Interviewer: An aspartate on a helix of this Flavobacteriaceae glyoxalase points into a loop of the starting nanobody.

The target sequence is: MIENKISIRPNINNIGSLENKKPEEKFQNQTLRPIIKLQHDLLVAHFDYYLAKKKIPFLEFNDSKKNDTITNILKNDILFKTESRSFIIGHFTVDEYQIYLPMYNNINKRIMSMIKEKFLTVKRI

The nanobody starts as: QVQLVESGGALVQPGGSLRLSCAASGFTVSSYIMRWYRQAPGKEREWVAGMLALSGQTSYEDSVKGRFTISRDDARNTVYLQMNSLKPEDTAVYYCNVHKSDDYWGQGTQVTVSS

Predicted complex (target, then binder):
């Protein structure tokens, strides 16, 4: 059962030797990066739906305004931010969730940074 | 299994028009970002146009804006690139792309613009 949740995750090239790294870096590379890649399609669809629903002509914006738009959405729309983060956390095993909890603030910042990077890929689709 | 098959490439004179087609199978084109790329001999593959799935917004490389139009026919599961006012610089192999967790590509279709 736990193996199924992990087994659907893609392999990540260049995880490399992160031994002796901080626990947050280790968790990011071993757990977050595979899940972010697994959820790529859903995250992009979630952002695309948001643009459609809010009628934001995102692709007409210059690069600076595109960056500001993503930053402002993730800062100001708490529901959208929480939904986006939950697409990642919902893929944790219980054991991974217990590892995550002592690092809650730091890992949440990492998750949101990685999600922001996924939305930035929409700038030049 | 994801497959993309481009067609419609031809030899045309400068100022001419072509419409490229990308027939997709294994996924629904209206659910994913669809893109066109091109690769001229000895050059890297470059992005040409893209289309968001749900909002329908489109974006174009500066050199093709106003000349090229990406579109799709959801009933036929097909993406198009309408190319007008073709220039010799547009000569390339044109590739359809779907942006999923991994990128998927077609085999390409050759467009040659020459007098």
């Amino acid at each position: 059962m736990i193996e199924n949740k992990i087994s659907i995750r893609p392999n990540i090239n260049n995880i490399g030797s992160l031994e002796n790294k901080k626990p947050e870096e280790k968790f990011q590379n071993q757990t977050l990066r595979p899940i972010i890649k697994l959820q790529h399609d859903l995250l992009v669809a979630h952002f695309d739906y948001y643009l459609a629903k809010k009628k934001i002509p995102f692709l007409e914006f210059n690069d600076s305004k595109k960056n500001d738009t993503i930053t402002n959405i993730l800062k100001n729309d708490i529901l959208f931010k929480t939904e986006s983060r939950s697409f990642i956390i919902g893929h944790f095993t219980v054991d991974e969730y217990q590892i995550y909890l002592p690092m809650y603030n730091n890992i949440n910042k990492r998750i949101m940074s990685m999600i922001k990077e996924k939305f930035l890929t929409v700038k030049r689709i | 299994q994801v497959q993309l098959v481009e067609s419609g490439g031809a030899l045309v004179q400068p100022g001419g028009s072509l419409r490229l087609s990308c027939a997709a199978s294994g996924f629904t084109v209206s659910s994913y970002i669809m893109r066109w790329y091109r690769q001229a001999p000895g050059k890297e593959r470059e992005w040409v146009a893209g289309m968001l799935a749900l909002s329908g917004q489109t974006s174009y490389e500066d050199s093709v804006k106003g000349r090229f139009t990406i579109s799709r026919d959801d009933a036929r599961n097909t993406v198009y690139l309408q190319m007008n006012s073709l220039k010799p610089e547009d000569t390339a192999v044109y590739y359809c792309n779907v942006h999923k967790s991994d990128d998927y590509w077609g085999q390409g279709t050759q467009v040659t613009v020459s007098s």

How do they meet?

Designer: That aspartate is target D48, numbering each chain sequentially, without an antibody scheme. The binder's CDR2 loop hydrogen-bonds to it, CDR3 reaches target D41, and CDR1 and the framework meet the target's last residue, I125. All structures and binding effects here are computed predictions, not experimental measurements.

Interviewer: Taking the best design so far as the template, what does S59T in CDR2 do?

Designer: It is expected to hurt. Serine and threonine both rest against target L59, so the contacts don't explain the cost of the added methyl group.

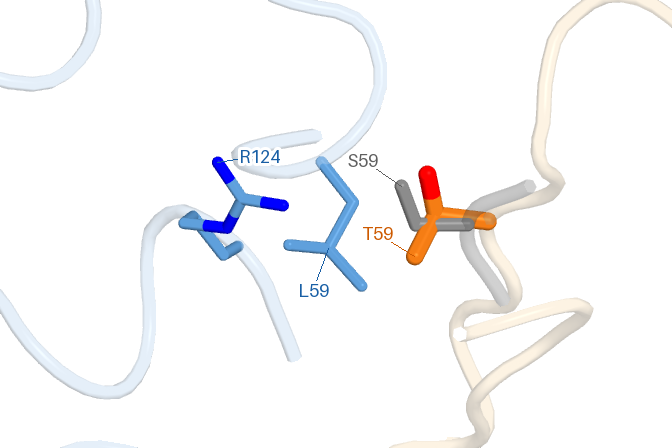
S59T near target L59 and R124, with the old side chain gray, the new one orange and target residues blue. Each close-up shows one of several predicted models, with close polar atoms joined by dashes; the text counts only contacts that most of the models share.

Interviewer: And L54P, in the same loop?

Designer: A large predicted loss. Leucine lies against target D48 and Y49 and makes a backbone hydrogen bond to D48, while the variant has no reliable placement. Proline lacks an amide hydrogen, which probably rules out that bond.

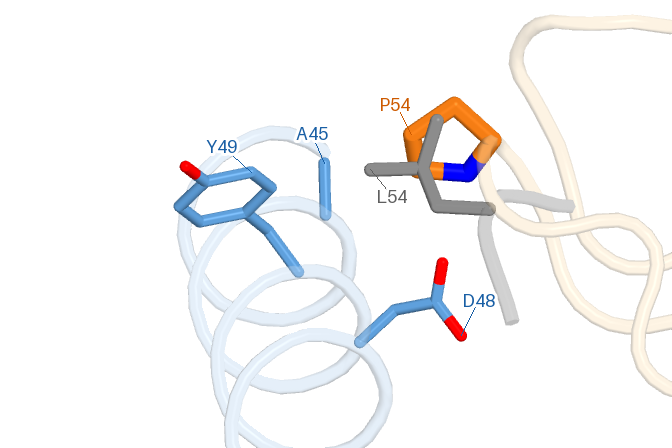
L54P with target A45, D48 and Y49.

Interviewer: What about G50W, also in CDR2?

Designer: It is predicted to bind far more weakly. Glycine only grazes target I125, and with tryptophan no convincing arrangement emerges. There may be no room for the rings.

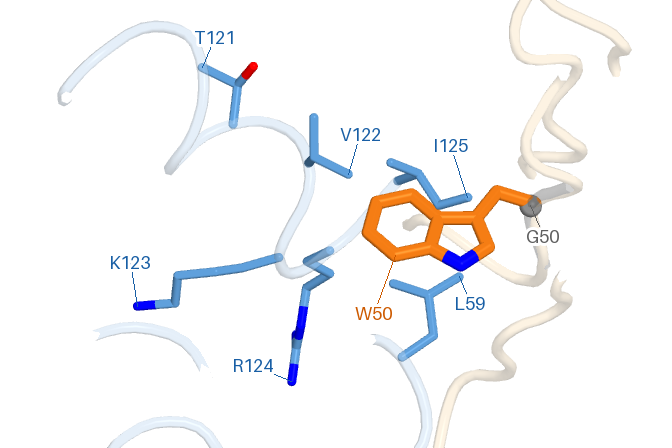
G50W, overlaid on the earlier pose, with target L59 and T121 through I125.

Interviewer: How does S101A in CDR3 fare?

Designer: It is expected to help, and becomes the template. Serine's hydrogen bond to the backbone of target K37 gives way to packing against K37 and H40, while the backbone bond to target D41 stays. A small nonpolar group seems to suit this spot better than a hydroxyl.

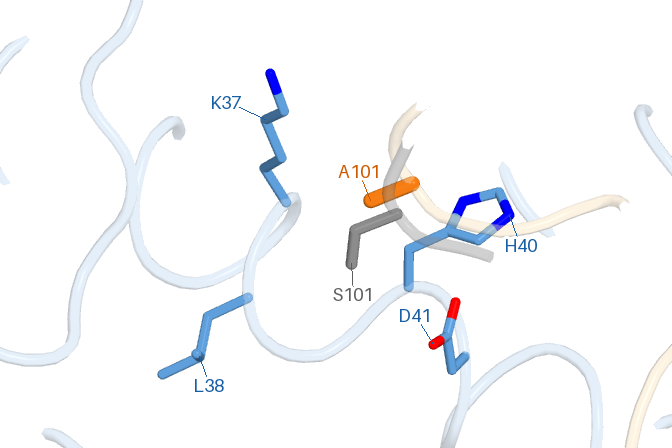
S101A among target K37, L38, H40 and D41.

Interviewer: What happens with A53R in CDR2?

Designer: That variant is far inferior by the score. Both residues bond to target D48 through their backbone, so the contacts leave this unexplained. Arginine gains no salt bridge despite the nearby acid.

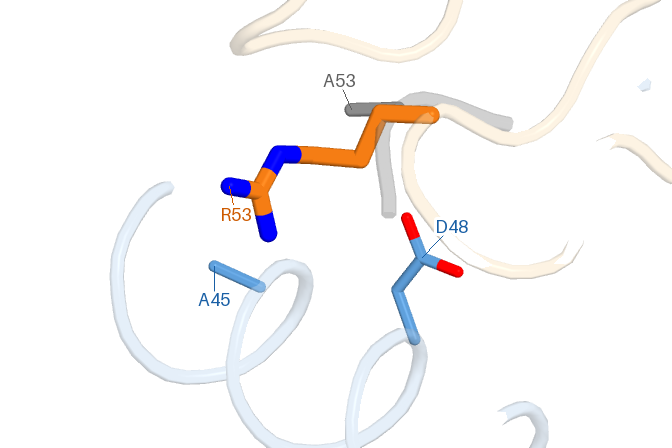
A53R beside target A45 and D48.

Interviewer: And K100R in CDR3?

Designer: The prediction is essentially unchanged. Either positively charged side chain leans on target D41 and forms a salt bridge with it. The template keeps lysine.

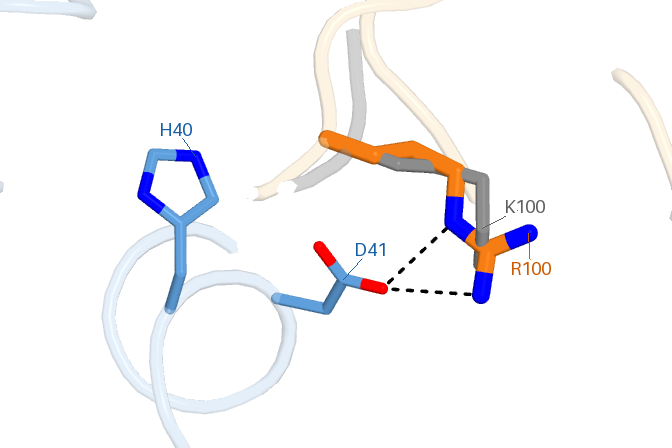
K100R with target H40 and D41.

Interviewer: What does S59N do?

Designer: It comes out about level and isn't kept. Asparagine, also polar, sits against target L59 as serine does.

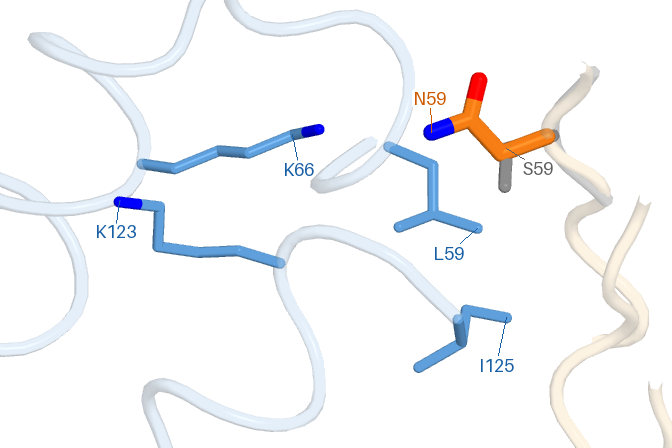
S59N near target L59, K66, K123 and I125.

Interviewer: How about Q57N in CDR2?

Designer: It is predicted to bind more weakly. Glutamine hydrogen-bonds to the backbone of target I56, F58 and L59 and lies against P57 and L59. Asparagine, one carbon shorter, merely brushes L59, so its amide apparently cannot reach that loop's backbone. Binder I33 also loses touch with target V44.

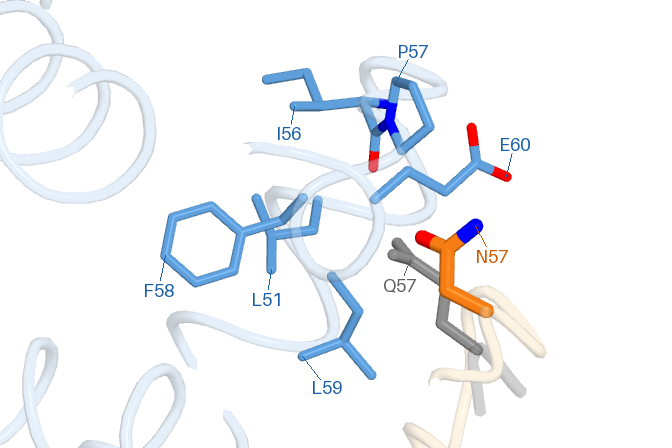
Q57N with target I56, P57, F58 and L59.

Interviewer: And R35I in CDR1?

Designer: A predicted gain, which is carried forward. The contacts don't account for it: isoleucine touches target I125 less than arginine does, and binder W47 loses its hydrogen bond to the I125 backbone. Removing a charge from partly buried surroundings is one possible benefit.

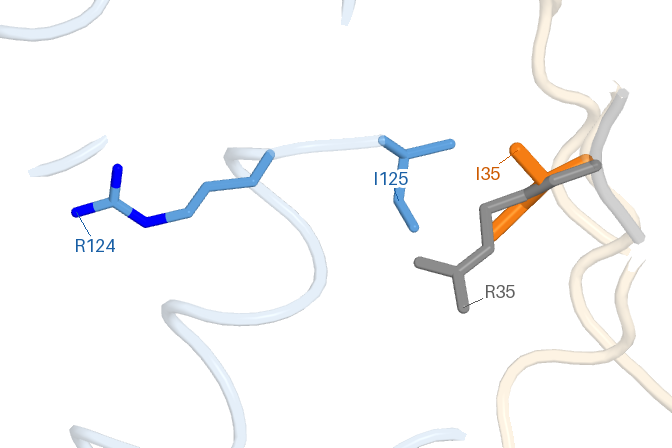
R35I beside target R124 and I125.

Interviewer: What about I33P, also in CDR1?

Designer: This variant is predicted to bind more tightly and takes over as the template. Proline keeps isoleucine's contacts with target V44 and I125 but gives up V122. Meanwhile binder L52 gains packing against target D48, and binder S55 a hydrogen bond to it. The compact ring may let CDR2 settle around the aspartate.

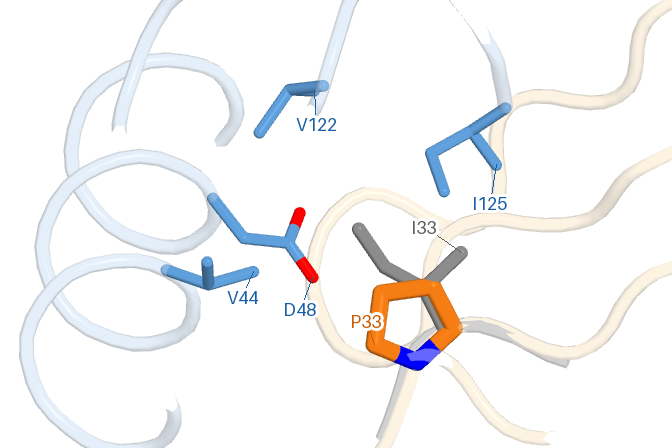
I33P with target V44, D48, V122 and I125.

Interviewer: How does K100S compare?

Designer: It is roughly even by the score, so lysine stays. A hydrogen bond to target D41 replaces the salt bridge and packing, suggesting that positive charge is optional here.

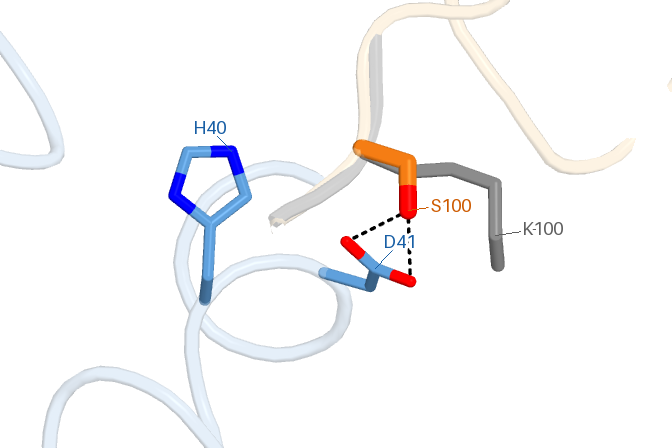
K100S near target H40 and D41.

Interviewer: And G50M?

Designer: It is expected to hurt badly. Where glycine hardly touches the target, methionine meets L59 and I125, and binder Y37 gains a bond to the I125 backbone. But binder W47 and L52 both lose their packing against I125, and L52 also leaves target D48. The new side chain seems to displace its neighbours.

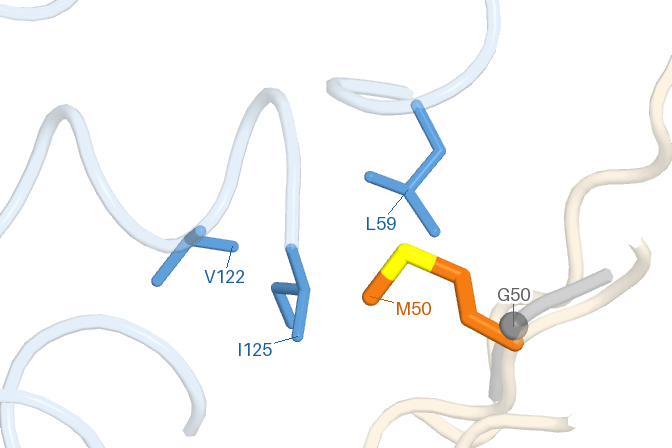
G50M with target L59, V122 and I125.

Interviewer: What does Y32E in CDR1 do?

Designer: Little change is predicted, and tyrosine remains. Glutamate still rests on target D41, though it brings a like charge close. Binder K100 loses its packing and A101 its backbone bond with D41, perhaps offset by binder H99 settling against target H40.

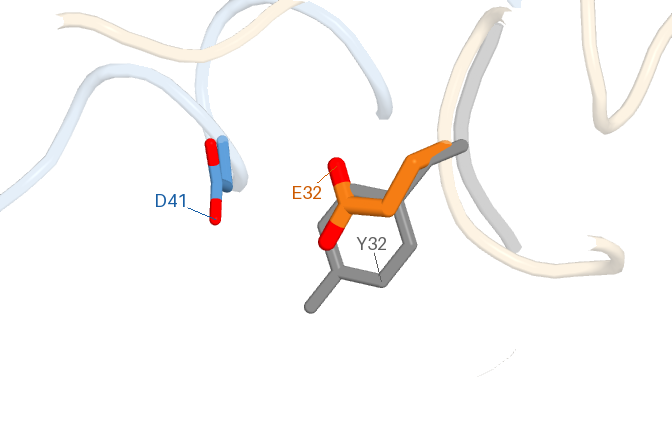
Y32E beside target D41.

Interviewer: How about S59R?

Designer: Another near tie, leaving the template as it is. Here serine touches target L59 and bonds to the I125 backbone. Arginine does both and adds a bond to the backbone of target K123, but its approach to the positive target K66 may cancel any benefit.

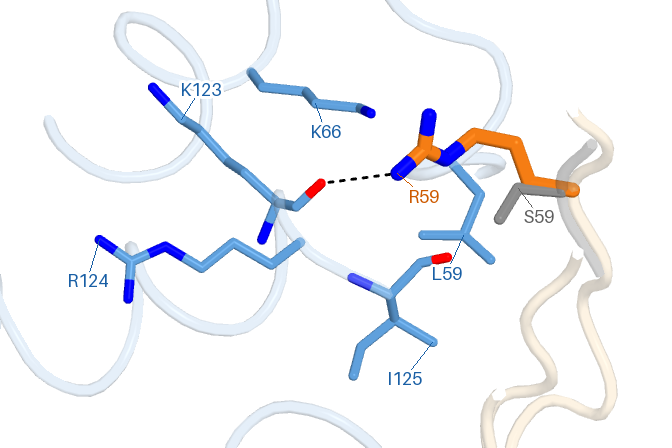
S59R among target L59, K66, K123 and I125.

Interviewer: And G50L?

Designer: A large predicted loss. Unlike glycine, leucine presses against target L59 and I125, and binder S55 picks up target L51. However, binder P33 loses its packing and W47 its hydrogen bond with I125, while binder L52 comes off target D48. Crowding would explain all three substitutions at this position.

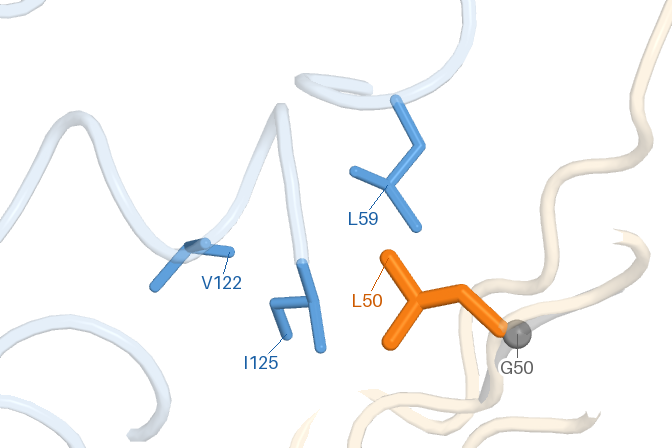
G50L with target L59, V122 and I125.

Interviewer: What happens with P33L?

Designer: It is inferior by the score. Leucine adds target D48 and V122 to proline's contacts, but binder L52 loses its packing against D48 and binder S55 its hydrogen bonds there. Leucine appears to intrude on CDR2's hold.

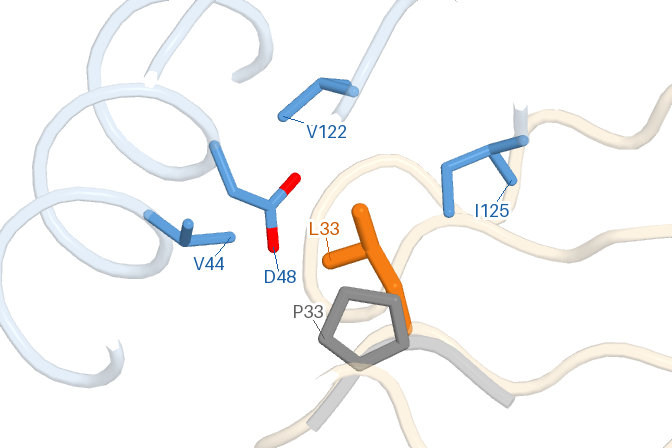
P33L near target V44, D48, V122 and I125.

Interviewer: And Y32T?

Designer: It makes no clear difference to the prediction and isn't adopted. Tyrosine's packing against target D41 goes, with no lasting contact from threonine. Binder A101 loses its bond to D41, while binder H99 gains contact with target H40. The aromatic ring looks dispensable.

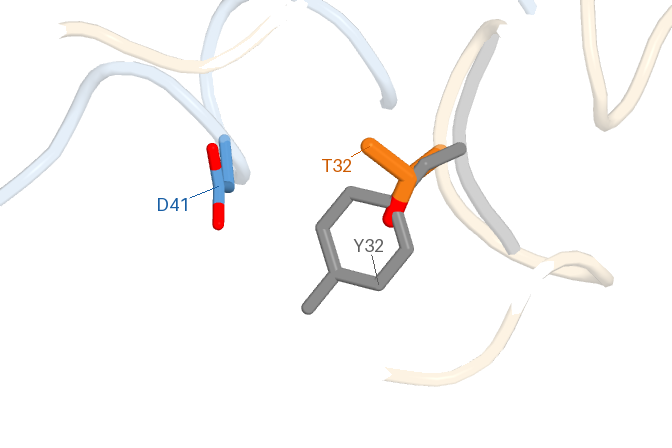
Y32T with target D41.

Interviewer: What about L52Y in CDR2?

Designer: Weaker binding is predicted. Tyrosine keeps leucine's contacts with target D48, L59, V122 and I125, adds L51 and F58, and bonds to the V122 backbone. Binder W47 gains target R124, and binder H99 trades its bond to target T121 for bonding and packing with H40. The richer contacts don't explain the loss, though the larger ring may strain the fit.

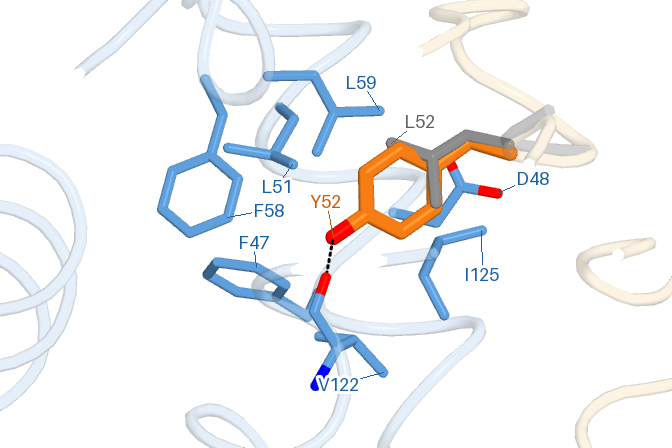
L52Y among target D48, L51, F58, L59, V122 and I125.

Interviewer: Which design is best overall?

Designer: The one carrying I33P+R35I+S101A. It is far superior to the start by the score, and its interface is predicted with confidence.

Its sequence is: QVQLVESGGALVQPGGSLRLSCAASGFTVSSYPMIWYRQAPGKEREWVAGMLALSGQTSYEDSVKGRFTISRDDARNTVYLQMNSLKPEDTAVYYCNVHKADDYWGQGTQVTVSS

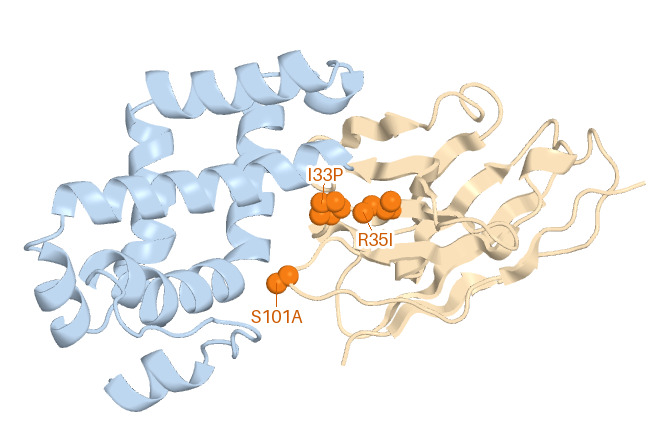
The final complex, target pale blue and binder pale orange, with the I33P+R35I+S101A side chains as orange spheres.

Interviewer: So what does this target want from a binder?

Designer: The predictions favor a CDR2 that cups target D48 with the backbone of A53, L54 and S55 and the S55 hydroxyl. Binder position 57 needs glutamine's reach to the backbone of the target's loop, and leucine at 52 suits the nonpolar patch of target L59, V122 and I125. Around I125 they favor binder P33, I35 and W47, with glycine at 50 leaving space. In CDR3, a small nonpolar residue at 101 suits target K37 and H40.

Binder positions 32 and 100 tolerate the substitutions tried, and 59 accepts asparagine or arginine, though threonine is disfavored. The predictions argue against bulk at 50, leucine at 33, tyrosine at 52, arginine at 53, proline at 54 and a shorter amide at 57. Above all, they favor keeping the existing hold on target D48 and I125 over adding contacts that disturb it.